# A minibinder against the cyanophage Pam3 baseplate plug protein gp18

The binder covers a surface of strands and loops on the cyanophage baseplate Pam3 plug gp18 domain-containing protein, whose sequence here may represent a single domain. Largely hydrophobic strands form the middle of this surface, flanked by loops, the target's amino terminus and an acidic carboxy-terminal tail.

Target sequence: MSTTYIDTLPLYQDRKYRYAVALEGISRVLQFYWNSRSRQWHMDIFDEELNPILTGLALVPQYPIIADYAMQHIGFNGYFLLMPVNLEQVQYKHDASDIVPQFFELLYVNVDLEEDAE

Starting binder, 91 residues: EVRFYVERERLPDGSIRYIMISEATLKDGRKVKMPFEARTIYMLAKHMIGLMYYAGSKRALVYLENFTEKEYKRLERYVRRAGLILERVDN

Computed backbone of the complex, before any changes:
């Protein structure tokens, strides 16, 4: 048996912001900021008490974020995915601060799948 | 249509890594091409299931390099339990 959960996470044009969200039933705080040097959005993840869990994650389209095996130990069994919202947006570069919030959506994908004991 | 290209790789420390490129065409025509890394068949299967669900596709083609038959059977079993079908393509 498996169940797939896909949460759409809000993106805003403010160059730095944060909000609380439940991921896999655990309250987290996501913080987003534009890095003008690298020309990329970045995301920080904090616990509900604002202790850093993982910071400086670059939001790169179509690349799963937190696909790292090591992150599973702290309760992240899914991944973040930044996707263009339609075919026309596939052509846009994601290296401008106002493009990503307008033409992309951020998803958290988690599959609840029973692992075999092998 | 969803396609997974997966290579099994033995790392210098003796551990196993799976490197995957996932390609999907969504129902509205958007295309997705994503790299992914996993250390277990379980995690590989989770990614496949999630992307197939997101893409709305019940079938996917899989291209596997250096997989053992046991690994493929485990992978296919996980995906089939999710109500999805993997079709293995030889080279």

At the outset, the binder's third strand lies against target Gln62 to Pro64 and Leu81 to Leu87. Its first helix crosses the target's strands, and its second helix meets the tail. All structures are computed, and each binding change reflects a prediction of the variant's interface rather than a measurement.

Each round makes replacements in the parent sequence, the best binder so far. Residues belong to the binder unless marked as the target's.

## The first helix and the strand beside it

Round 1 changes serine 22 to phenylalanine, glutamate 37 to tyrosine and tyrosine 53 to asparagine. In silico, these should raise affinity, and all three carry forward. On the first helix, Tyr53 rests against target Thr4 and Ile6, whereas the smaller Asn53 hydrogen-bonds to that threonine. Phe22 makes no lasting contact and Tyr37 only grazes the target, so the new bond is a plausible but unisolated cause.

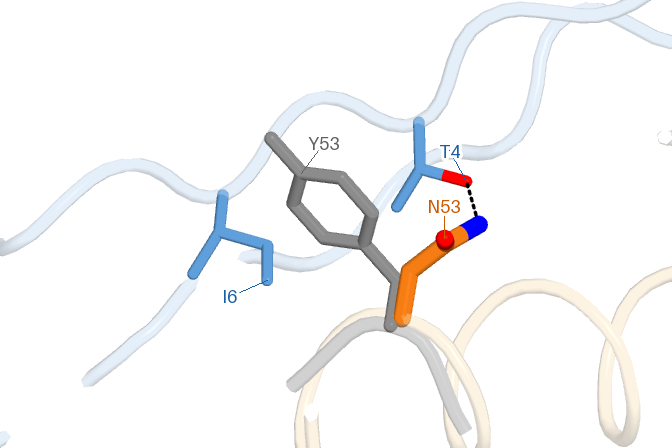
Tyrosine 53 to asparagine, with the old side chain gray, the new one orange, and target Thr4 and Ile6 blue. These views use one predicted model apiece and draw its polar contacts as dashes; the discussion ignores those that don't recur across predictions.

Round 2 takes arginine 30 to lysine, methionine 34 to aspartate and arginine 81 to threonine; relative to the parent sequence, predicted binding deteriorates. On the third strand, Lys30 trades a hydrogen bond to the backbone of target Pro84 for a salt bridge with target Glu105. Asp34 gives up methionine's packing against target Gln62, Leu81 and Met83, a mostly nonpolar patch that probably suits a charge poorly. On the second helix, Thr81 loses the salt bridge to target Asp116.

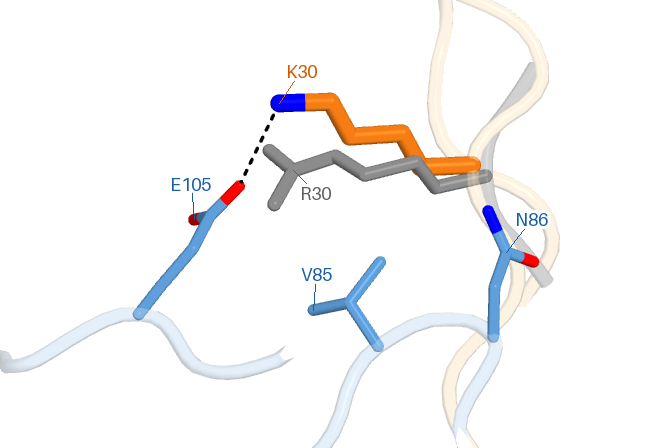
Arginine 30 to lysine near target Val85, Asn86 and Glu105, with the old binder laid onto the new pose.

In round 3, the variant with aspartate 28 to glutamate, tyrosine 42 to leucine and glycine 50 to aspartate is predicted to bind far less tightly than the parent sequence. No reliable placement emerges, leaving only the old contacts as clues. On the first helix, Tyr42 hydrogen-bonds to the backbone of target Leu113, which a leucine side chain cannot do. Gly50 sits near target Val109 and Val111, where aspartate may bury a charge.

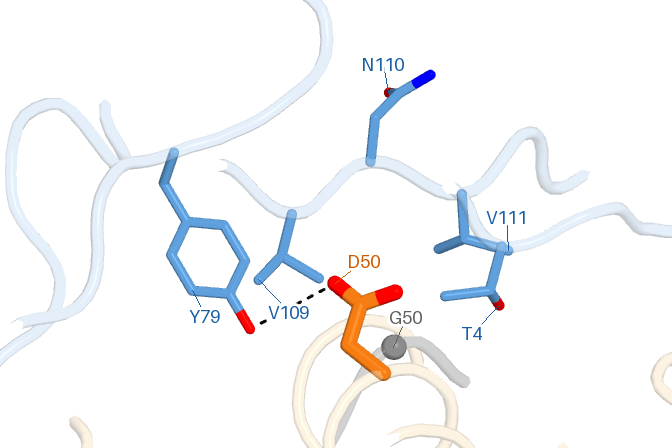
Glycine 50 to aspartate, with target Thr4, Tyr79, Val109 and Val111.

Carrying arginine 30 to lysine, phenylalanine 36 to tryptophan and tyrosine 78 to arginine, the round 4 binder is expected to attach far less firmly. Its position on the target is uncertain. The replacements put three separate patches at risk: Arg30 at target Pro84, Phe36 at target Pro64 and Tyr79, and the second helix's Tyr78 along the tail.

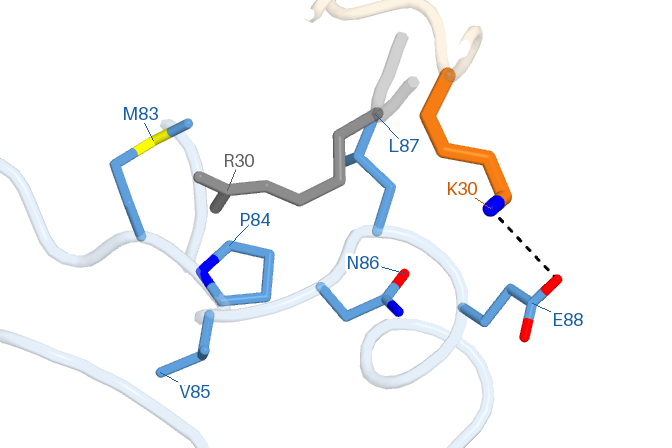
Arginine 30 to lysine beside target Met83 through Glu88.

Round 5 changes tyrosine 42, asparagine 53 and tyrosine 78 each to leucine, which sharply decreases computed affinity. Leu42 and Leu53 keep their packing partners but lose the hydrogen bonds to target Leu113 and Thr4. Leu78 only brushes the tail, where tyrosine both packs and bonds to the backbone of target Asp116. Hydrophobic contact alone seems insufficient to hold the tail.

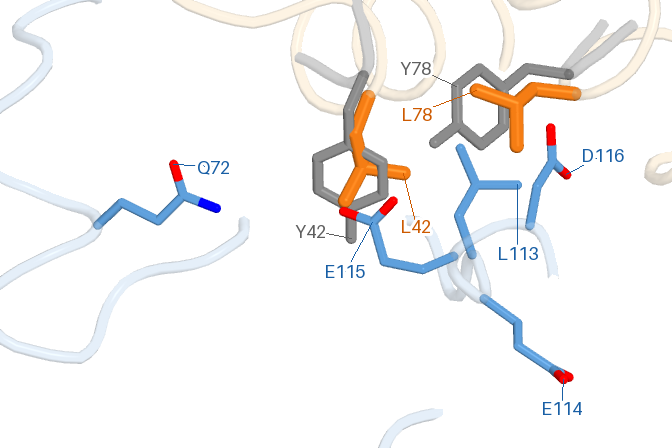
Tyrosines 42 and 78 to leucine, with target Gln72 and Leu113 through Asp116.

Round 6 takes lysine 33 to glutamate, leucine 51 to arginine and tyrosine 54 to glutamate. Modelled binding trails far behind that of the parent sequence, with no dependable arrangement of the complex. Lys33 and Leu51 scarcely reach the target, but Tyr54, on the first helix, lies against target Ile6, Met83 and Leu107. A carboxylate is probably a poor substitute on that oily patch.

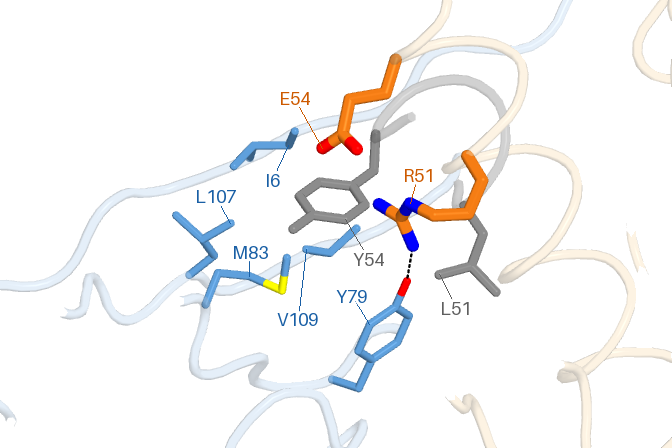
Tyrosine 54 to glutamate and leucine 51 to arginine, with target Ile6, Tyr79, Met83 and Leu107.

## The middle of the first helix

Round 7 changes aspartate 28 to methionine, histidine 47 to tyrosine and asparagine 53 to leucine. In silico, affinity should rise, and this becomes the parent sequence. His47 touches and hydrogen-bonds to target Ala67; the longer Tyr47 instead nestles against target Ile65, Asp68 and Tyr79 and bonds to the aspartate. Leu53 exchanges a hydrogen bond for packing along target Thr4 to Ile6, while Met28, in a loop, has no stable partner. Tyr47 looks the likeliest contributor, though it is not tested alone.

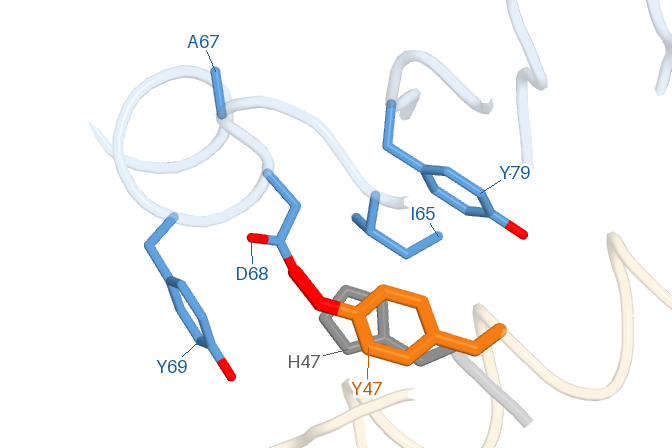
Histidine 47 to tyrosine among target Ile65, Ala67, Asp68 and Tyr79.

Round 8 takes arginine 30 to glutamine, tyrosine 37 to phenylalanine and glycine 50 to isoleucine; against the parent sequence, predicted binding deteriorates steeply. Gln30 still meets target Val85, and Ile50 adds packing against target Ile6, Val109 and Val111. However, Phe37 leaves target Tyr63, and contacts with target Pro64, Asp68 and Tyr69 are lost elsewhere. Bulk at position 50 may keep the helix from seating properly.

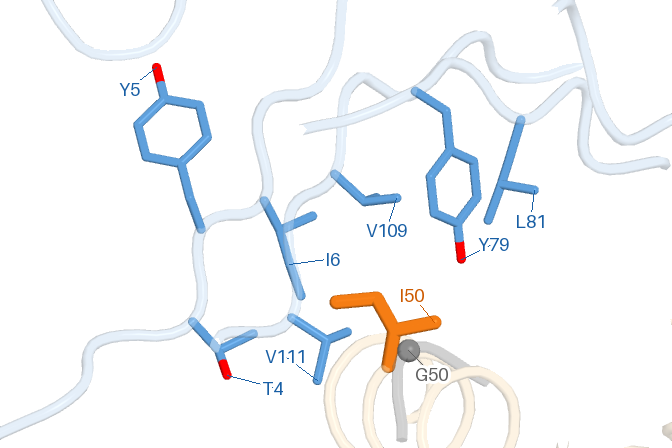
Glycine 50 to isoleucine, with target Ile6, Tyr79, Val109 and Val111.

In round 9, the variant with glutamate 7 to threonine and leucine 53 to asparagine is predicted to bind more tightly than the parent sequence, and both replacements stay. Thr7, on the first strand, makes no persistent contact. Asn53 touches only target Thr4, covering less than leucine and lacking its earlier hydrogen bond. Arg81 gains a backbone-to-backbone bond with target Ser2, but the contacts at the replaced positions do not explain the gain.

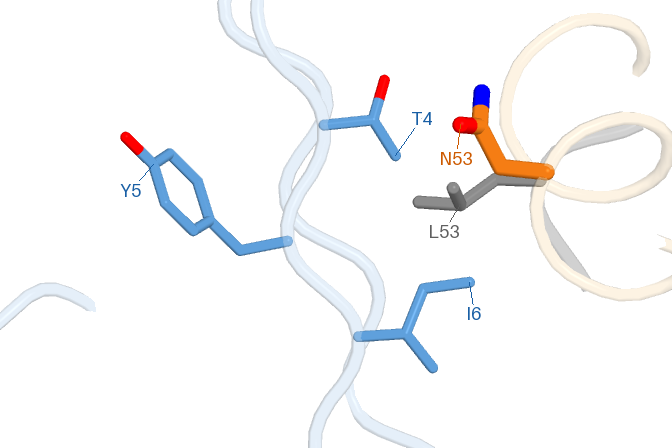
Leucine 53 to asparagine beside target Thr4, Tyr5 and Ile6.

Carrying tyrosine 42 to leucine and tyrosine 47 to histidine, the round 10 binder is expected to attach much less firmly. Most of their packing survives, but the hydrogen bonds to target Leu113 and Asp68 disappear, as does the one from Lys46 to target Asn77. This suggests that the helix relies on polar contacts as well as packing.

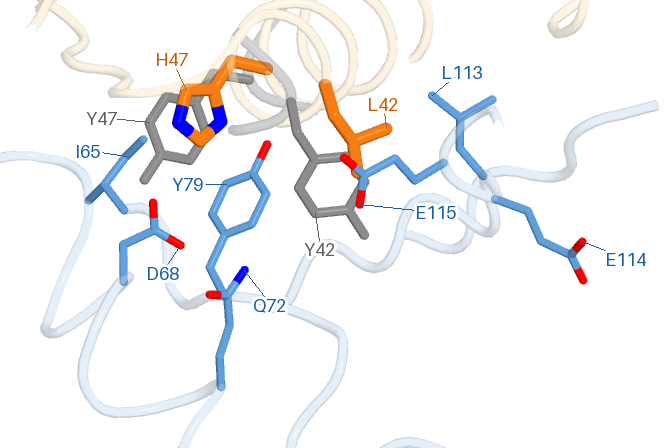
Tyrosine 47 to histidine and tyrosine 42 to leucine, with target Ile65, Asp68, Tyr79 and Leu113.

## The third strand

Round 11 changes valine 32 to methionine, methionine 34 to phenylalanine and tyrosine 42 to lysine, greatly decreasing computed affinity. The binder shifts on the target. Met32 picks up target Met83, while the rigid Phe34 leaves target Met83 and Pro84 and lies against target Gln62 and Pro64. Lys42 forms a salt bridge with target Glu115 but loses the bond to target Leu113. The new contacts apparently cannot offset the disruption.

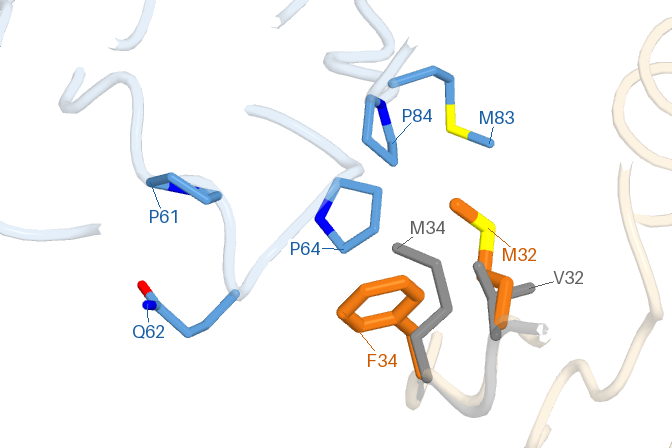
Methionine 34 to phenylalanine and valine 32 to methionine near target Gln62, Pro64 and Met83, with the old binder laid onto the new pose.

Round 12 takes arginine 30 to alanine and phenylalanine 36 to tryptophan. Modelled binding falls far short of the parent sequence's. Alanine lacks the reach to replace arginine at target Pro84 and Val85. Trp36 loses phenylalanine's contacts with target Pro64, Ile65 and Leu81, perhaps because the larger ring does not fit. Either replacement could be responsible.

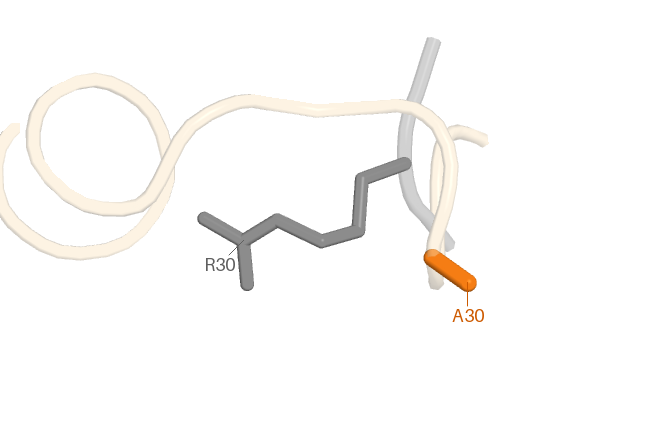
Arginine 30 to alanine, with the old binder laid onto the new pose and no target residue near enough to draw.

## The acidic tail and the central surface

Round 13 changes lysine 27 to leucine and tyrosine 78 to glutamate. In silico, the pair should lower affinity. Position 27, on the second strand, has no steady partner either way. Glu78 loses tyrosine's packing and hydrogen bond along the tail, and the Tyr42 bond to target Leu113 and Arg77 salt bridge to target Asp116 also go. Repulsion from the acidic tail is a reasonable explanation.

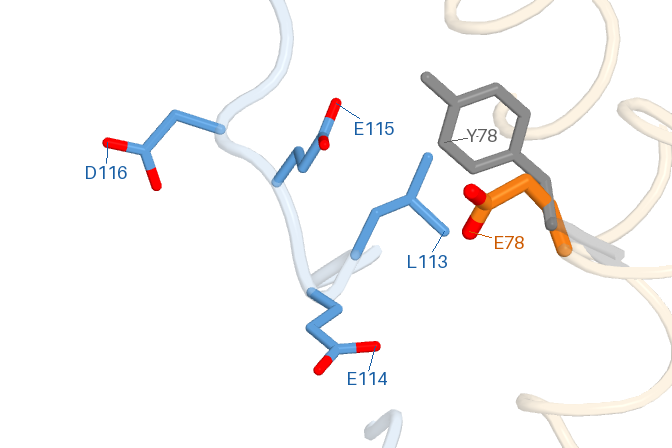
Tyrosine 78 to glutamate beside target Leu113 through Asp116.

Round 14 takes methionine 34 to phenylalanine, tyrosine 37 to tryptophan and lysine 46 to isoleucine; relative to the parent sequence, predicted binding weakens. Phe34 keeps methionine's partners, but Trp37 leaves target Tyr63. On the first helix, Ile46 still lies against target Val111 and Leu113, yet the hydrogen bonds to target Asn77 and Tyr79 vanish, along with Tyr47's bond to target Asp68. Lysine probably suits this site by pairing a nonpolar stem with a polar tip.

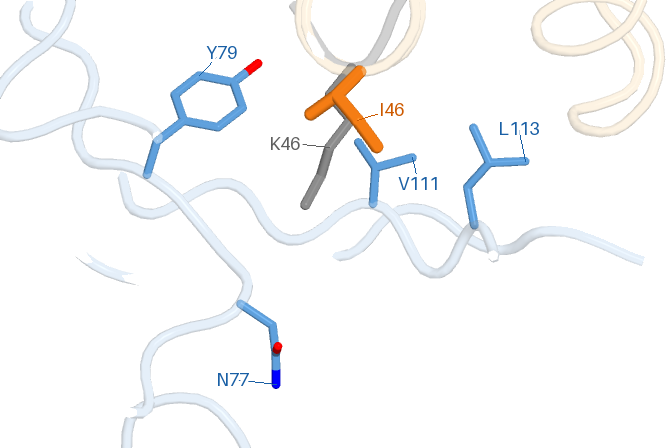
Lysine 46 to isoleucine, with target Asn77, Tyr79, Val111 and Leu113.

In round 15, the variant with leucine 26 to methionine, lysine 46 to leucine and tyrosine 78 to alanine is predicted to bind far less tightly than the parent sequence. Position 26 has little contact to lose. Leu46 drops the bond to target Asn77, Ala78 no longer holds the tail, and Tyr42 releases target Leu113. The two tyrosines may therefore support each other in gripping the tail.

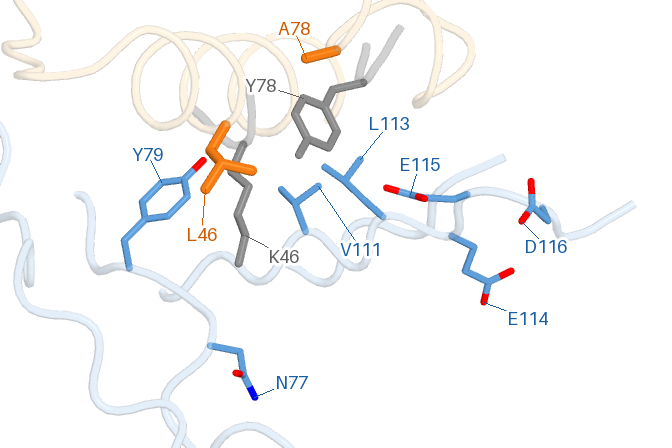
Lysine 46 to leucine and tyrosine 78 to alanine, with target Asn77, Tyr79, Leu113 and Asp116.

Carrying phenylalanine 36 to tryptophan, asparagine 53 to serine and arginine 81 to phenylalanine, the round 16 binder is expected to attach far less firmly. It cannot be placed with confidence, so the fate of position 53's contact with target Thr4 is unknown. Phenylalanine cannot reproduce arginine's salt bridge to target Asp116, and Trp36 again accompanies a large drop.

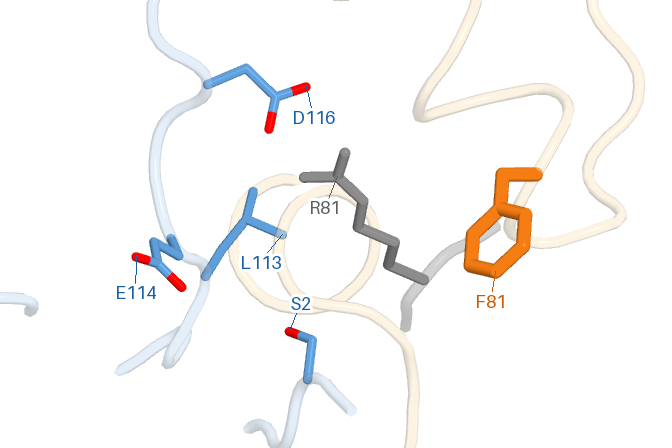
Arginine 81 to phenylalanine near target Ser2, Leu113, Glu114 and Asp116, with the variant laid onto the earlier pose.

Round 17 changes phenylalanine 36 to alanine and tyrosine 37 to lysine, which leaves computed affinity about the same; the parent sequence stays. Ala36 retains only target Ile65, and Lys37 leaves target Tyr63. Neighbours on the third strand may compensate, as Val32, Met34 and Pro35 gain contacts with target Pro84, Leu81 and Pro64 respectively. Neither ring appears essential.

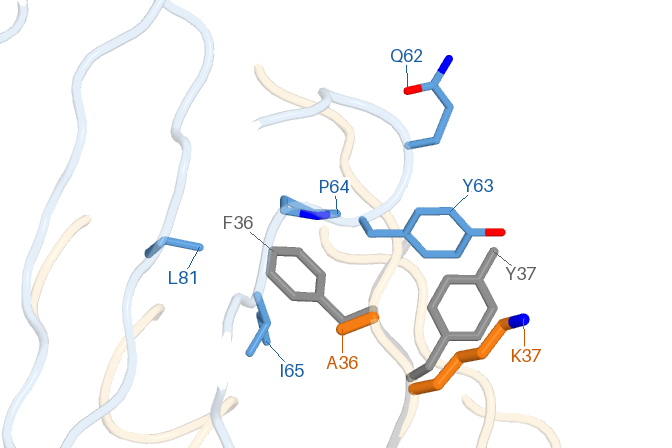
Phenylalanine 36 to alanine and tyrosine 37 to lysine, with target Tyr63, Pro64, Ile65 and Leu81.

Round 18 takes tyrosine 42 to phenylalanine and tyrosine 78 to glutamate. Modelled binding trails that of the parent sequence. Phe42 lies along target Leu113 to Glu115 but has no hydroxyl for the backbone bond, and Glu78 keeps only target Leu113. The decline resembles round 13, which shares Glu78, so the hydroxyl's own contribution remains unresolved.

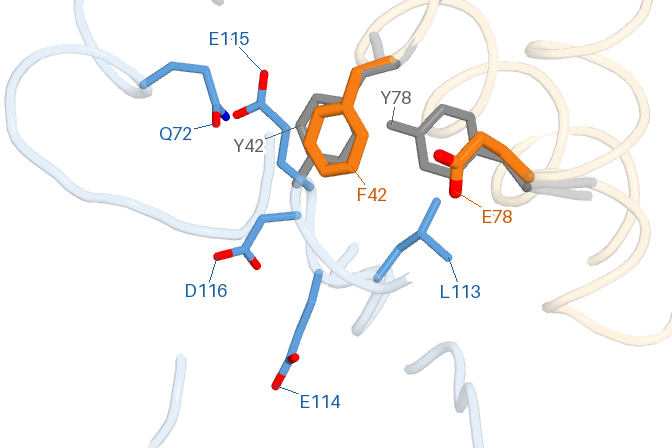
Tyrosine 42 to phenylalanine and tyrosine 78 to glutamate, with target Gln72 and Leu113 through Asp116.

Round 19 changes glycine 50 to tyrosine, asparagine 53 to proline and tyrosine 78 to isoleucine. In silico, these should lower affinity drastically, and no trustworthy complex results. Tyr50 may crowd the target's strands, Pro53 may distort the first helix, and Ile78 lacks a hydroxyl to bond to target Asp116.

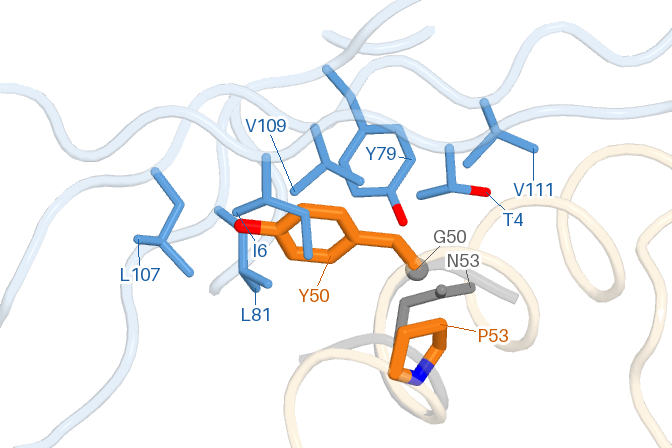
Glycine 50 to tyrosine and asparagine 53 to proline near target Thr4, Ile6, Tyr79 and Val109, with the variant laid onto the earlier pose.

## The whole interface

The best design comes from round 9: EVRFYVTRERLPDGSIRYIMIFEATLKMGRKVKMPFYARTIYMLAKYMIGLMNYAGSKRALVYLENFTEKEYKRLERYVRRAGLILERVDN

Its modelled interface is confident, and it is predicted to bind far better than the start. It carries glutamate 7 to threonine, serine 22 to phenylalanine, aspartate 28 to methionine, glutamate 37 to tyrosine, histidine 47 to tyrosine and tyrosine 53 to asparagine.

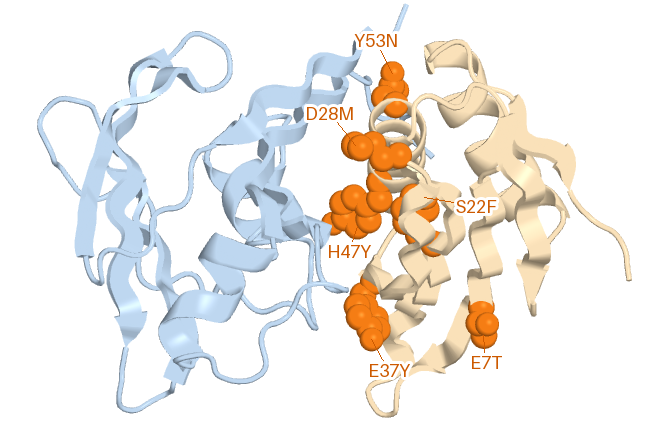
The final complex, with the target pale blue, the binder pale orange and side chains that differ from the start as orange spheres.

The predictions favor side chains that both pack and hydrogen-bond, although grouped replacements make each position's role an inference. At the tail, they favor Tyr42 and Tyr78 bonding to the target's backbone, with Arg77 and Arg81 pairing with target Asp116. In the center, they favor Lys46 reaching target Asn77, Tyr47 reaching target Asp68, and Tyr54 covering target Met83 and Leu107. Asparagine at 53 and the very small Gly50 complete that helix face. On the third strand, they favor the long Arg30 and the flexible, nonpolar Met34, while positions 36 and 37 can do without rings.

The predictions disfavor bulk or charge at 50, tryptophan at 36, acidic residues at 34, 54 or 78, and purely aliphatic side chains at 42, 46 or 78.